Interviewer: An arginine on a strand marks this site on the target, a DUF4160 domain-containing protein from Treponema. The binder is an antibody Fv.

The target sequence is: MPELKRFDGIVIYLMFNDIKHHNKPHVHVFYGEFRASVAIDGTILAGEMPAKQLKSVQNWLKRNEEKAYAAWNLAVQNKHFDKIDS

The starting design is: VH: QVQLVQSGAEVKKPGASVKVSCKASGYTFIDYTIHWVRQAPGQGLEWMGYINPGDGSTKYAQNFQDRVTMTRDTSISTAYMELSRLRSDDTAVYYCARNDEDLFKMAFAYWGQGTTVTVSS VL: DIVMSQSPSSLSASVGDRVTITCKSSQSIYDAVMEMDALAWYQQKPGKSPKLLIYWVSNLESGVPDRFSGSGSGTDFTLTISSLQPEDFATYYCQQYDKGTTFGQGTKLEIK

A model of the two together, with the target as the first chain:
Amino acid sequence: MPELKRFDGIVIYLMFNDIKHHNKPHVHVFYGEFRASVAIDGTILAGEMPAKQLKSVQNWLKRNEEKAYAAWNLAVQNKHFDKIDS
Amino acid sequence: QVQLVQSGAEVKKPGASVKVSCKASGYTFIDYTIHWVRQAPGQGLEWMGYINPGDGSTKYAQNFQDRVTMTRDTSISTAYMELSRLRSDDTAVYYCARNDEDLFKMAFAYWGQGTTVTVSS
Amino acid sequence: DIVMSQSPSSLSASVGDRVTITCKSSQSIYDAVMEMDALAWYQQKPGKSPKLLIYWVSNLESGVPDRFSGSGSGTDFTLTISSLQPEDFATYYCQQYDKGTTFGQGTKLEIK
Repeated sequence: MPELKRFDGIVIYLMFNDIKHHNKPHVHVFYGEFRASVAIDGTILAGEMPAKQLKSVQNWLKRNEEKAYAAWNLAVQNKHFDKIDS
Repeated sequence: QVQLVQSGAEVKKPGASVKVSCKASGYTFIDYTIHWVRQAPGQGLEWMGYINPGDGSTKYAQNFQDRVTMTRDTSISTAYMELSRLRSDDTAVYYCARNDEDLFKMAFAYWGQGTTVTVSS
Repeated sequence: DIVMSQSPSSLSASVGDRVTITCKSSQSIYDAVMEMDALAWYQQKPGKSPKLLIYWVSNLESGVPDRFSGSGSGTDFTLTISSLQPEDFATYYCQQYDKGTTFGQGTKLEIK
């Protein structure tokens, strides 16, 4: 599972070909034993995340909205995408 | 190489406490949860709980909630499990365990060597 | 808590036999984020730490012989050894990791 970003114990990943289960552009997030699918607009699609870490993810997505959509579009086409350093 | 190296065997009397250490190496300690699992002689595996070393948060199995404390020292990449008010049926091998580098797998790929704790009068 | 029930508790078999071990969960262990059943199998030999064999029901861990396989869905899962070898003498455990984690009570496999 290709990593998009890692910070403060949070890991954000994209899955290749991930439109099969959710059509809305989204990322996968892990924190400790918690995991969630989070739409790039910040909506939780599945799973759960502690409130503090969820807010951190949502803020990060808001700051990186354009890059996150671009990476997601590449991932659903099975194409290489770069990590987001910002 | 990922390694989890545990402290040595302990012999305790009923009513005492034991603290087992698990020193991690070969990876970024705060990125992976450490689980504790015990096994009484001739018995199966029993999950005790976990600690997230990044923030120190814990979750304990119901049977251990009032007797177990899990801690960590991030400066030496070490997790600890302390069990209090020991009784003879706490005699077991205690393991620490971690999931795979591929978080997708989520099962325990790495295990400590085990620490034998014997509780006898 | 989710209870994991294994059967049989023990069995004896000969080299070359096909062996099936079952594991049943008390409720669904379907992980909504991963969209898969959160079930693993472990092998443990006497005096050793458990060794991961299979994750997400049917995925073989690297270095595990392909005579091991896993299957199942819902609450019913199986571990199969297609042609038993002498080194497969061990105790086998299933584990759910959907909500917390719990292990089955184990199945001891003895080689005749």

How do they meet?

Designer: All structures and outcomes here are computed predictions, with nothing measured in an assay. Numbering runs sequentially along each chain; HC and LC mark the binder's heavy and light chains. That arginine, target R35, forms a salt bridge with LC D31 and touches LC V33 and HC M106. Nearby, HC T33, H35 and Y50 surround target E33.

Interviewer: In the first round, does HC M106D + LC V33W compromise binding?

Designer: Yes, predicted binding falls sharply. Both original side chains rest against target R35, and the valine also meets target A36 and A46. Tryptophan may be too bulky there, but the variant has no reliable pose to show which mutation matters. The start remains the running best.

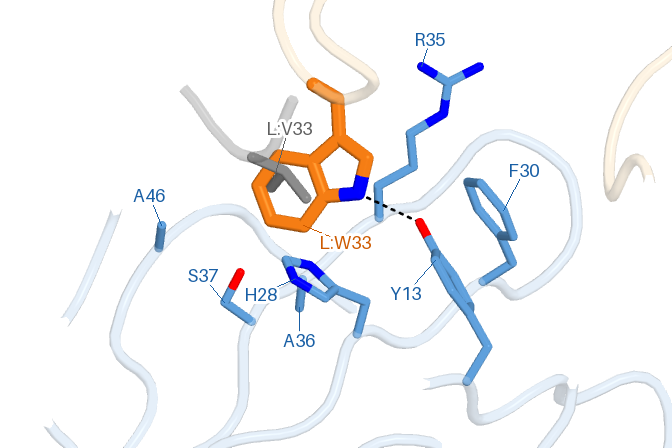
LC V33W near target R35, A36 and A46, with the old side chain gray, the new one orange and target residues blue. These views use one predicted model apiece and draw its polar contacts as dashes; the discussion ignores those that don't recur across predictions.

Interviewer: Would you expect HC Y50N + LC D31I to help engagement?

Designer: No, it should hinder it severely. The pair removes a ring lying against target E33 and the charge paired with target R35. Either loss could matter, and the new contacts are uncertain.

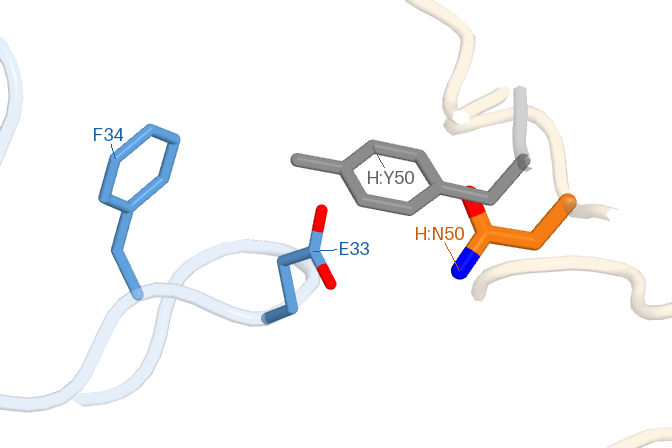
HC Y50N beside target E33 and F34.

Interviewer: If the binder carried HC D55F + HC D102Q, would binding get stronger?

Designer: No, it is predicted to weaken greatly. HC D55 hydrogen-bonds to target Y31, which phenylalanine's side chain cannot do, while HC D102 only grazes target M1. With no dependable pose, the cause stays open.

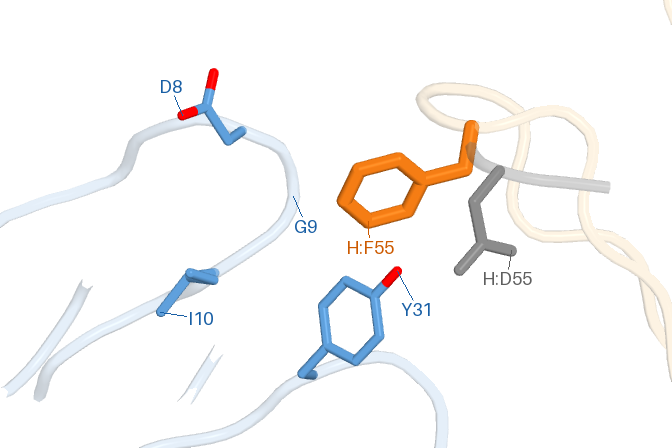
HC D55F near target D8, G9 and Y31.

Interviewer: Would HC N52M bind better or worse than the running best?

Designer: Better, by prediction, and it is carried forward. In CDR-H2, asparagine hardly reaches target Y31 and G32, whereas methionine settles against both and against target F34. HC F104 also gains contact with target F30. A longer, nonpolar side chain probably suits this aromatic patch.

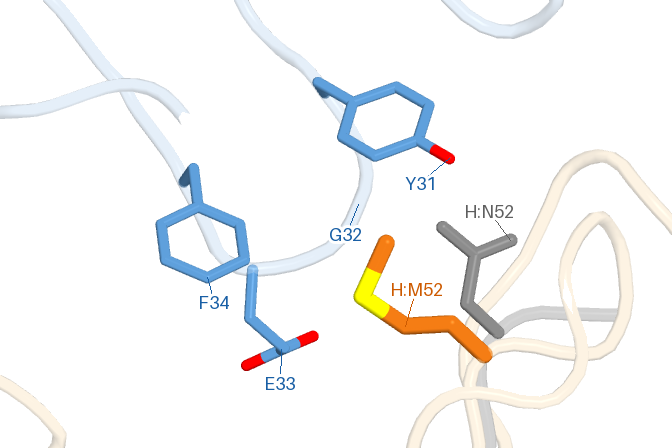
HC N52M among target Y31, G32 and F34.

Interviewer: Does HC Y50K + LC D31E compromise binding?

Designer: Yes, heavily, in the prediction. The original residues contact target E33 and R35, respectively. Both replacements offer complementary charges, yet no convincing pose emerges, so matching charges appears insufficient.

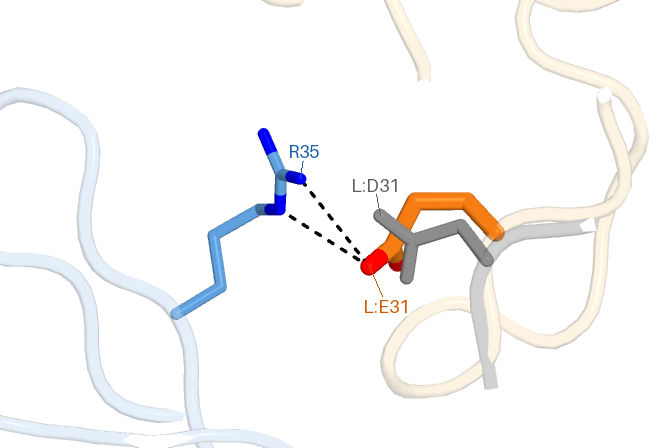
LC D31E beside target R35.

Interviewer: Would you expect HC F104Y to help?

Designer: Yes, it should help, and it joins the running best. This CDR-H3 ring keeps its contacts with target M1, Y13 and F30. The residue now hydrogen-bonds to the target M1 backbone and, through its own backbone, to target Y13. Elsewhere, bonds form to target G9 and R6 while others to target E33 and Y31 disappear, so the new hydroxyl's bond may not explain the gain.

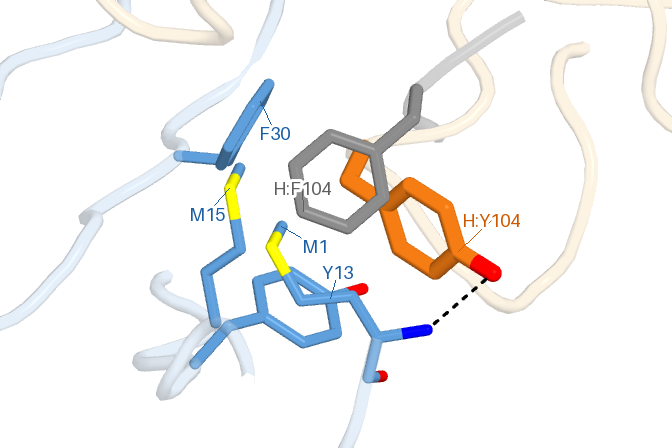
HC F104Y among target M1, Y13 and F30.

Interviewer: With LC V33I, would binding get stronger?

Designer: No, modelled binding becomes far weaker. This CDR-L1 valine nestles against target R35, A36 and A46, with its backbone bonded to target H28. Adding just one carbon leaves no trustworthy pose, which suggests a very tight fit.

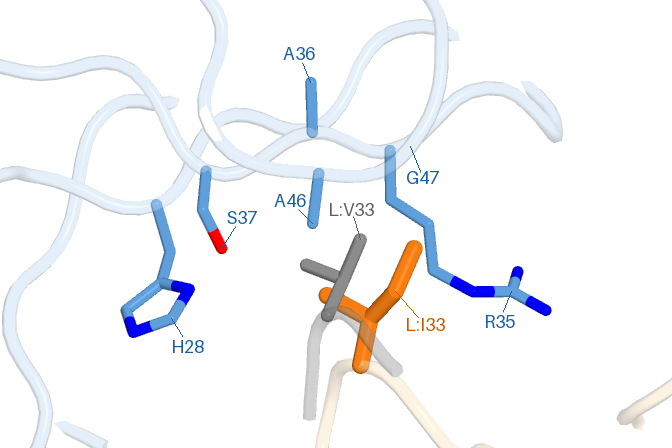
LC V33I near target H28, R35, A36 and A46.

Interviewer: Would HC Y32W + LC V33N bind better or worse?

Designer: Far worse, as computed. Tryptophan loses the tyrosine's hydrogen bond to target R6. Asparagine keeps contact with target A36 and bonds to target S37, but gives up target H28, R35 and A46. The new polar bonds may be poor compensation for valine's fit, though either mutation could contribute.

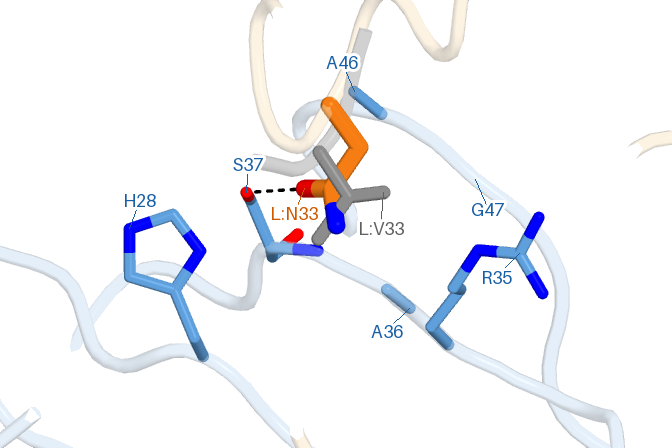
LC V33N near target R35, A36 and S37.

Interviewer: Does HC Y104R + LC D98Y compromise binding?

Designer: Yes, predicted binding drops. Arginine still lies against target Y13 and F30 and reaches target P2 and M15, but loses target M1 and both of the tyrosine's hydrogen bonds. LC position 98 keeps its backbone bond to target R35, so I suspect the lost ring, without proof.

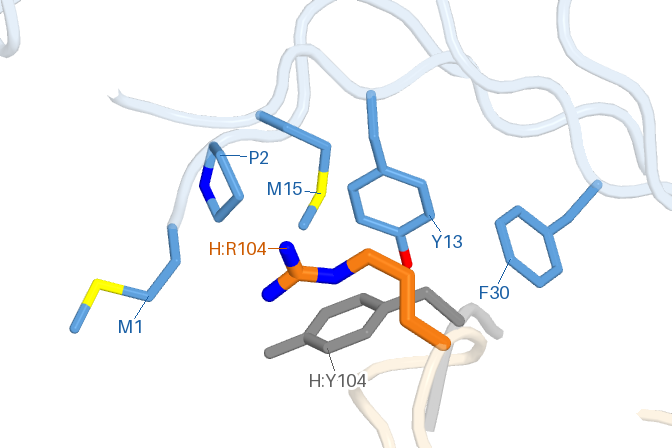
HC Y104R among target P2, Y13, M15 and F30.

Interviewer: Would you expect HC T33H + HC M106F to help?

Designer: No, it should greatly hinder engagement. HC T33 only brushes target G32, while HC M106 fits against target F30, E33 and R35. Rigid rings might crowd this area, but the variant cannot be placed reliably.

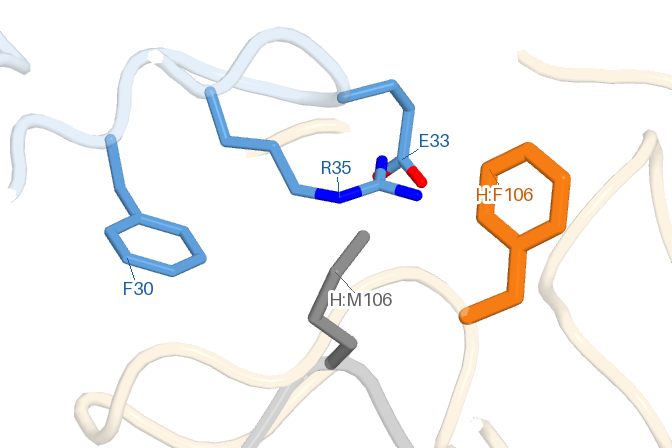
HC M106F, overlaid on the earlier design's pose, near target F30, E33 and R35.

Interviewer: If the binder carried LC M34L + LC E35K, would binding strengthen?

Designer: No, it is expected to weaken drastically. LC M34 contacts target M1, M15 and F30; LC E35 touches target H21 and sits near the like-charged target D18. Lysine might ease that repulsion and branched leucine might fit poorly, but there is no credible pose to check either idea.

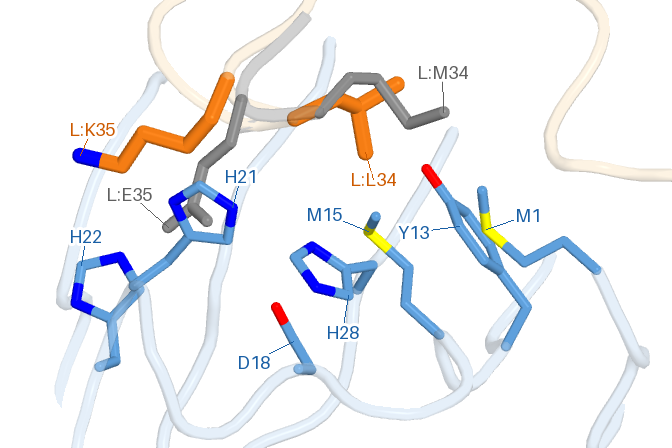
LC M34L + LC E35K near target M1, M15, D18 and H21.

Interviewer: Would HC Y104I + LC D31Y bind better or worse?

Designer: Worse, the prediction says, and the pose shifts. Isoleucine retains only target Y13, without the tyrosine's hydrogen bonds. LC Y31 still leans on target R35 but cannot form the salt bridge. Both losses plausibly contribute.

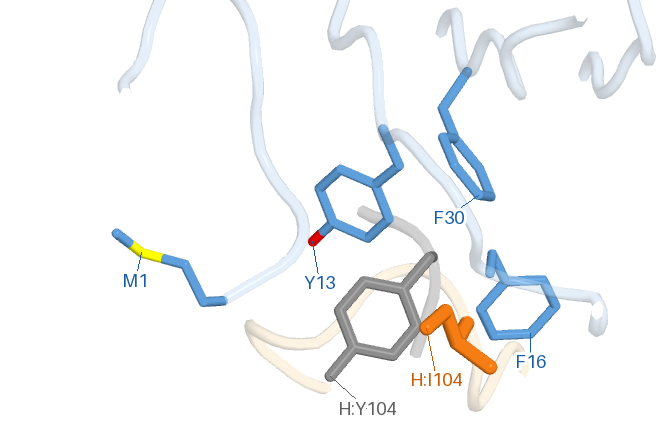
HC Y104I near target M1, Y13 and F30.

Interviewer: Does HC Y32R compromise binding?

Designer: No, its predicted binding roughly matches the running best, which stays unchanged. In CDR-H1, a hydrogen bond to target R6 gives way to two neighbouring positive charges, while HC T33 regains its bond to target E33. The contacts don't fully explain this tolerance.

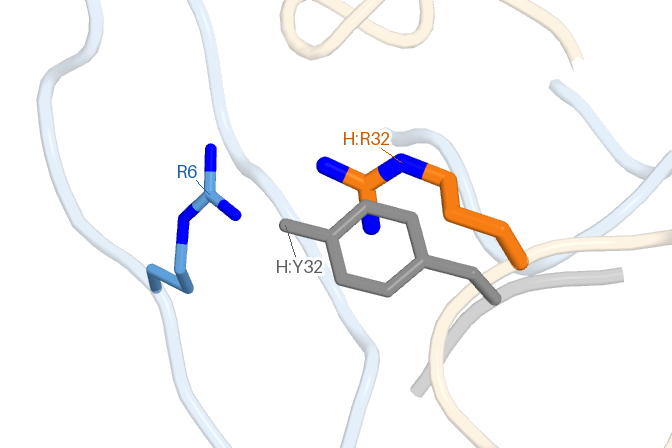
HC Y32R beside target R6.

Interviewer: Would you expect HC L103Y + HC Y104A to help?

Designer: No, it should hurt badly. HC Y103 keeps leucine's contacts with target V11 and F30, but both positions lose their backbone bonds to target Y13. Alanine touches only target M1, probably leaving the aromatic patch underfilled, though its effect isn't isolated.

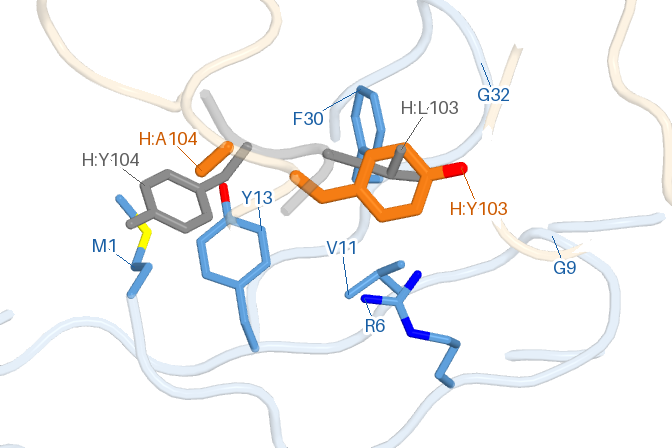
HC L103Y + HC Y104A near target M1, V11, Y13 and F30.

Interviewer: With LC M34F, would binding get stronger?

Designer: No, computed binding weakens instead. Phenylalanine keeps target M15 and F30 but trades target M1 for target R35, and several HC contacts rearrange. Flexible methionine may follow this surface better than a flat ring.

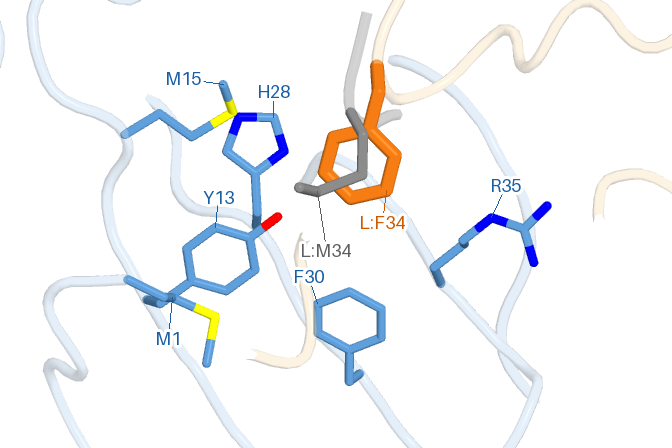
LC M34F among target M1, M15, F30 and R35.

Interviewer: Would HC D31S + HC Y50V bind better or worse?

Designer: Neither; it is predicted to be about the same, and isn't kept. Serine nearly loses touch with target G9, as valine does with target E33. HC T33 gains contact with target G32, and HC Y104 loses its bond to target M1. The lost contacts appear dispensable here.

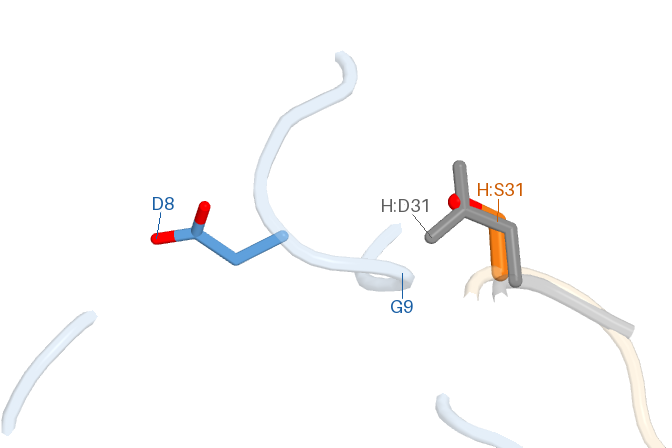
HC D31S beside target D8 and G9.

Interviewer: Does HC G54R + LC D98V compromise binding?

Designer: No, it's a predicted improvement and becomes the running best. Glycine makes no consistent contact, whereas arginine extends from CDR-H2 to lie along target D8 and Y31 and hydrogen-bond to that aspartate's backbone. In CDR-L3, valine preserves the backbone bond to target R35. The new contacts point toward arginine, but neither mutation appears alone.

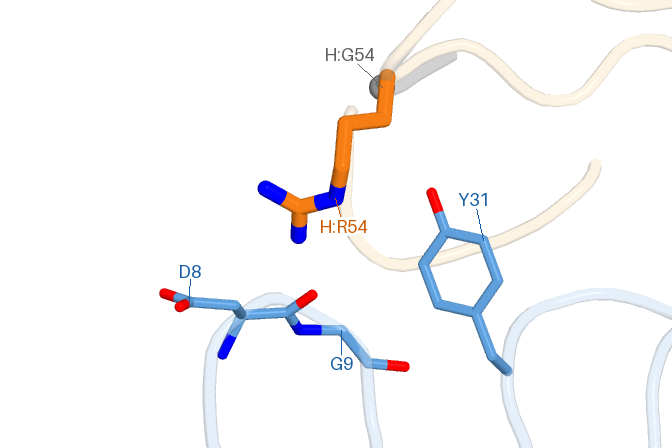
HC G54R near target D8, G9 and Y31.

Interviewer: Would you expect HC Y50K alone to help?

Designer: No, it should hinder engagement severely. Lysine keeps contact with target E33 and adds a salt bridge, while HC M52 loses target F34. Since valine is tolerated in the earlier pair, the trouble may be accommodating a long, charged side chain more than losing the ring.

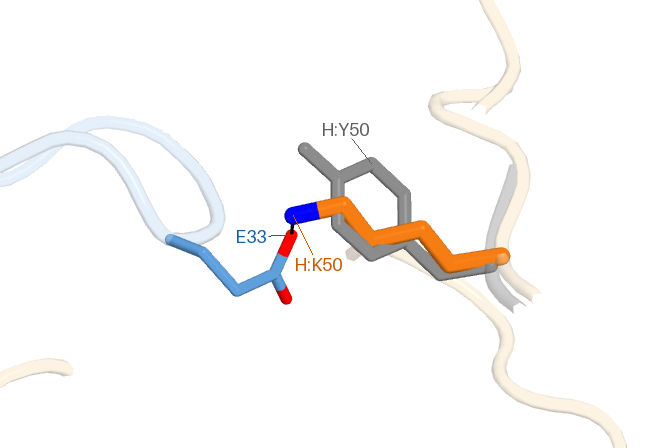
HC Y50K beside target E33.

Interviewer: Which design comes out best overall?

Designer: The one carrying HC N52M + HC G54R + HC F104Y + LC D98V. It is predicted to bind far better than the start, with a confidently modelled interface.

Its sequence is: VH: QVQLVQSGAEVKKPGASVKVSCKASGYTFIDYTIHWVRQAPGQGLEWMGYIMPRDGSTKYAQNFQDRVTMTRDTSISTAYMELSRLRSDDTAVYYCARNDEDLYKMAFAYWGQGTTVTVSS VL: DIVMSQSPSSLSASVGDRVTITCKSSQSIYDAVMEMDALAWYQQKPGKSPKLLIYWVSNLESGVPDRFSGSGSGTDFTLTISSLQPEDFATYYCQQYVKGTTFGQGTKLEIK

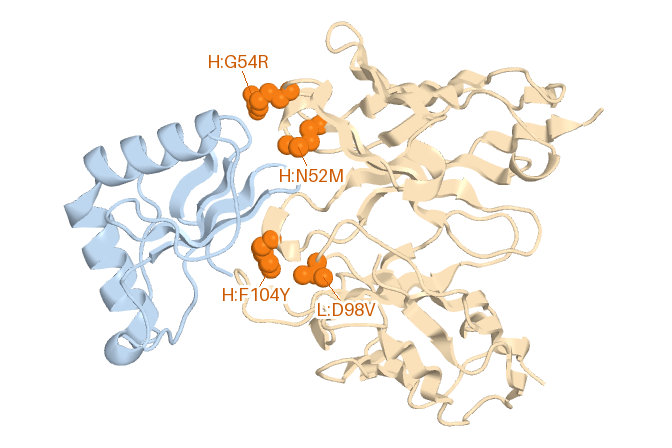
The whole final complex, with the target pale blue, the binder pale orange and side chains that differ from the start as orange spheres.

Interviewer: What does this target want from a binder?

Designer: The predictions favor covering target M1, V11, Y13 and F30 with leucine at HC 103, tyrosine at HC 104 and flexible methionine at LC 34. Around target R35, they favor compact valine at LC 33. Aspartate at LC 31 and methionine at HC 106 also look worth keeping, though that evidence comes from paired mutations. LC 98 bonds through its backbone, whichever of these side chains it carries.

Near target Y31, they favor methionine at HC 52, plus arginine at HC 54 paired with valine at LC 98. HC 31 seems more forgiving. They argue against enlarging LC V33, putting phenylalanine at LC 34, removing the ring at HC 104, or placing lysine at HC 50, even for a salt bridge.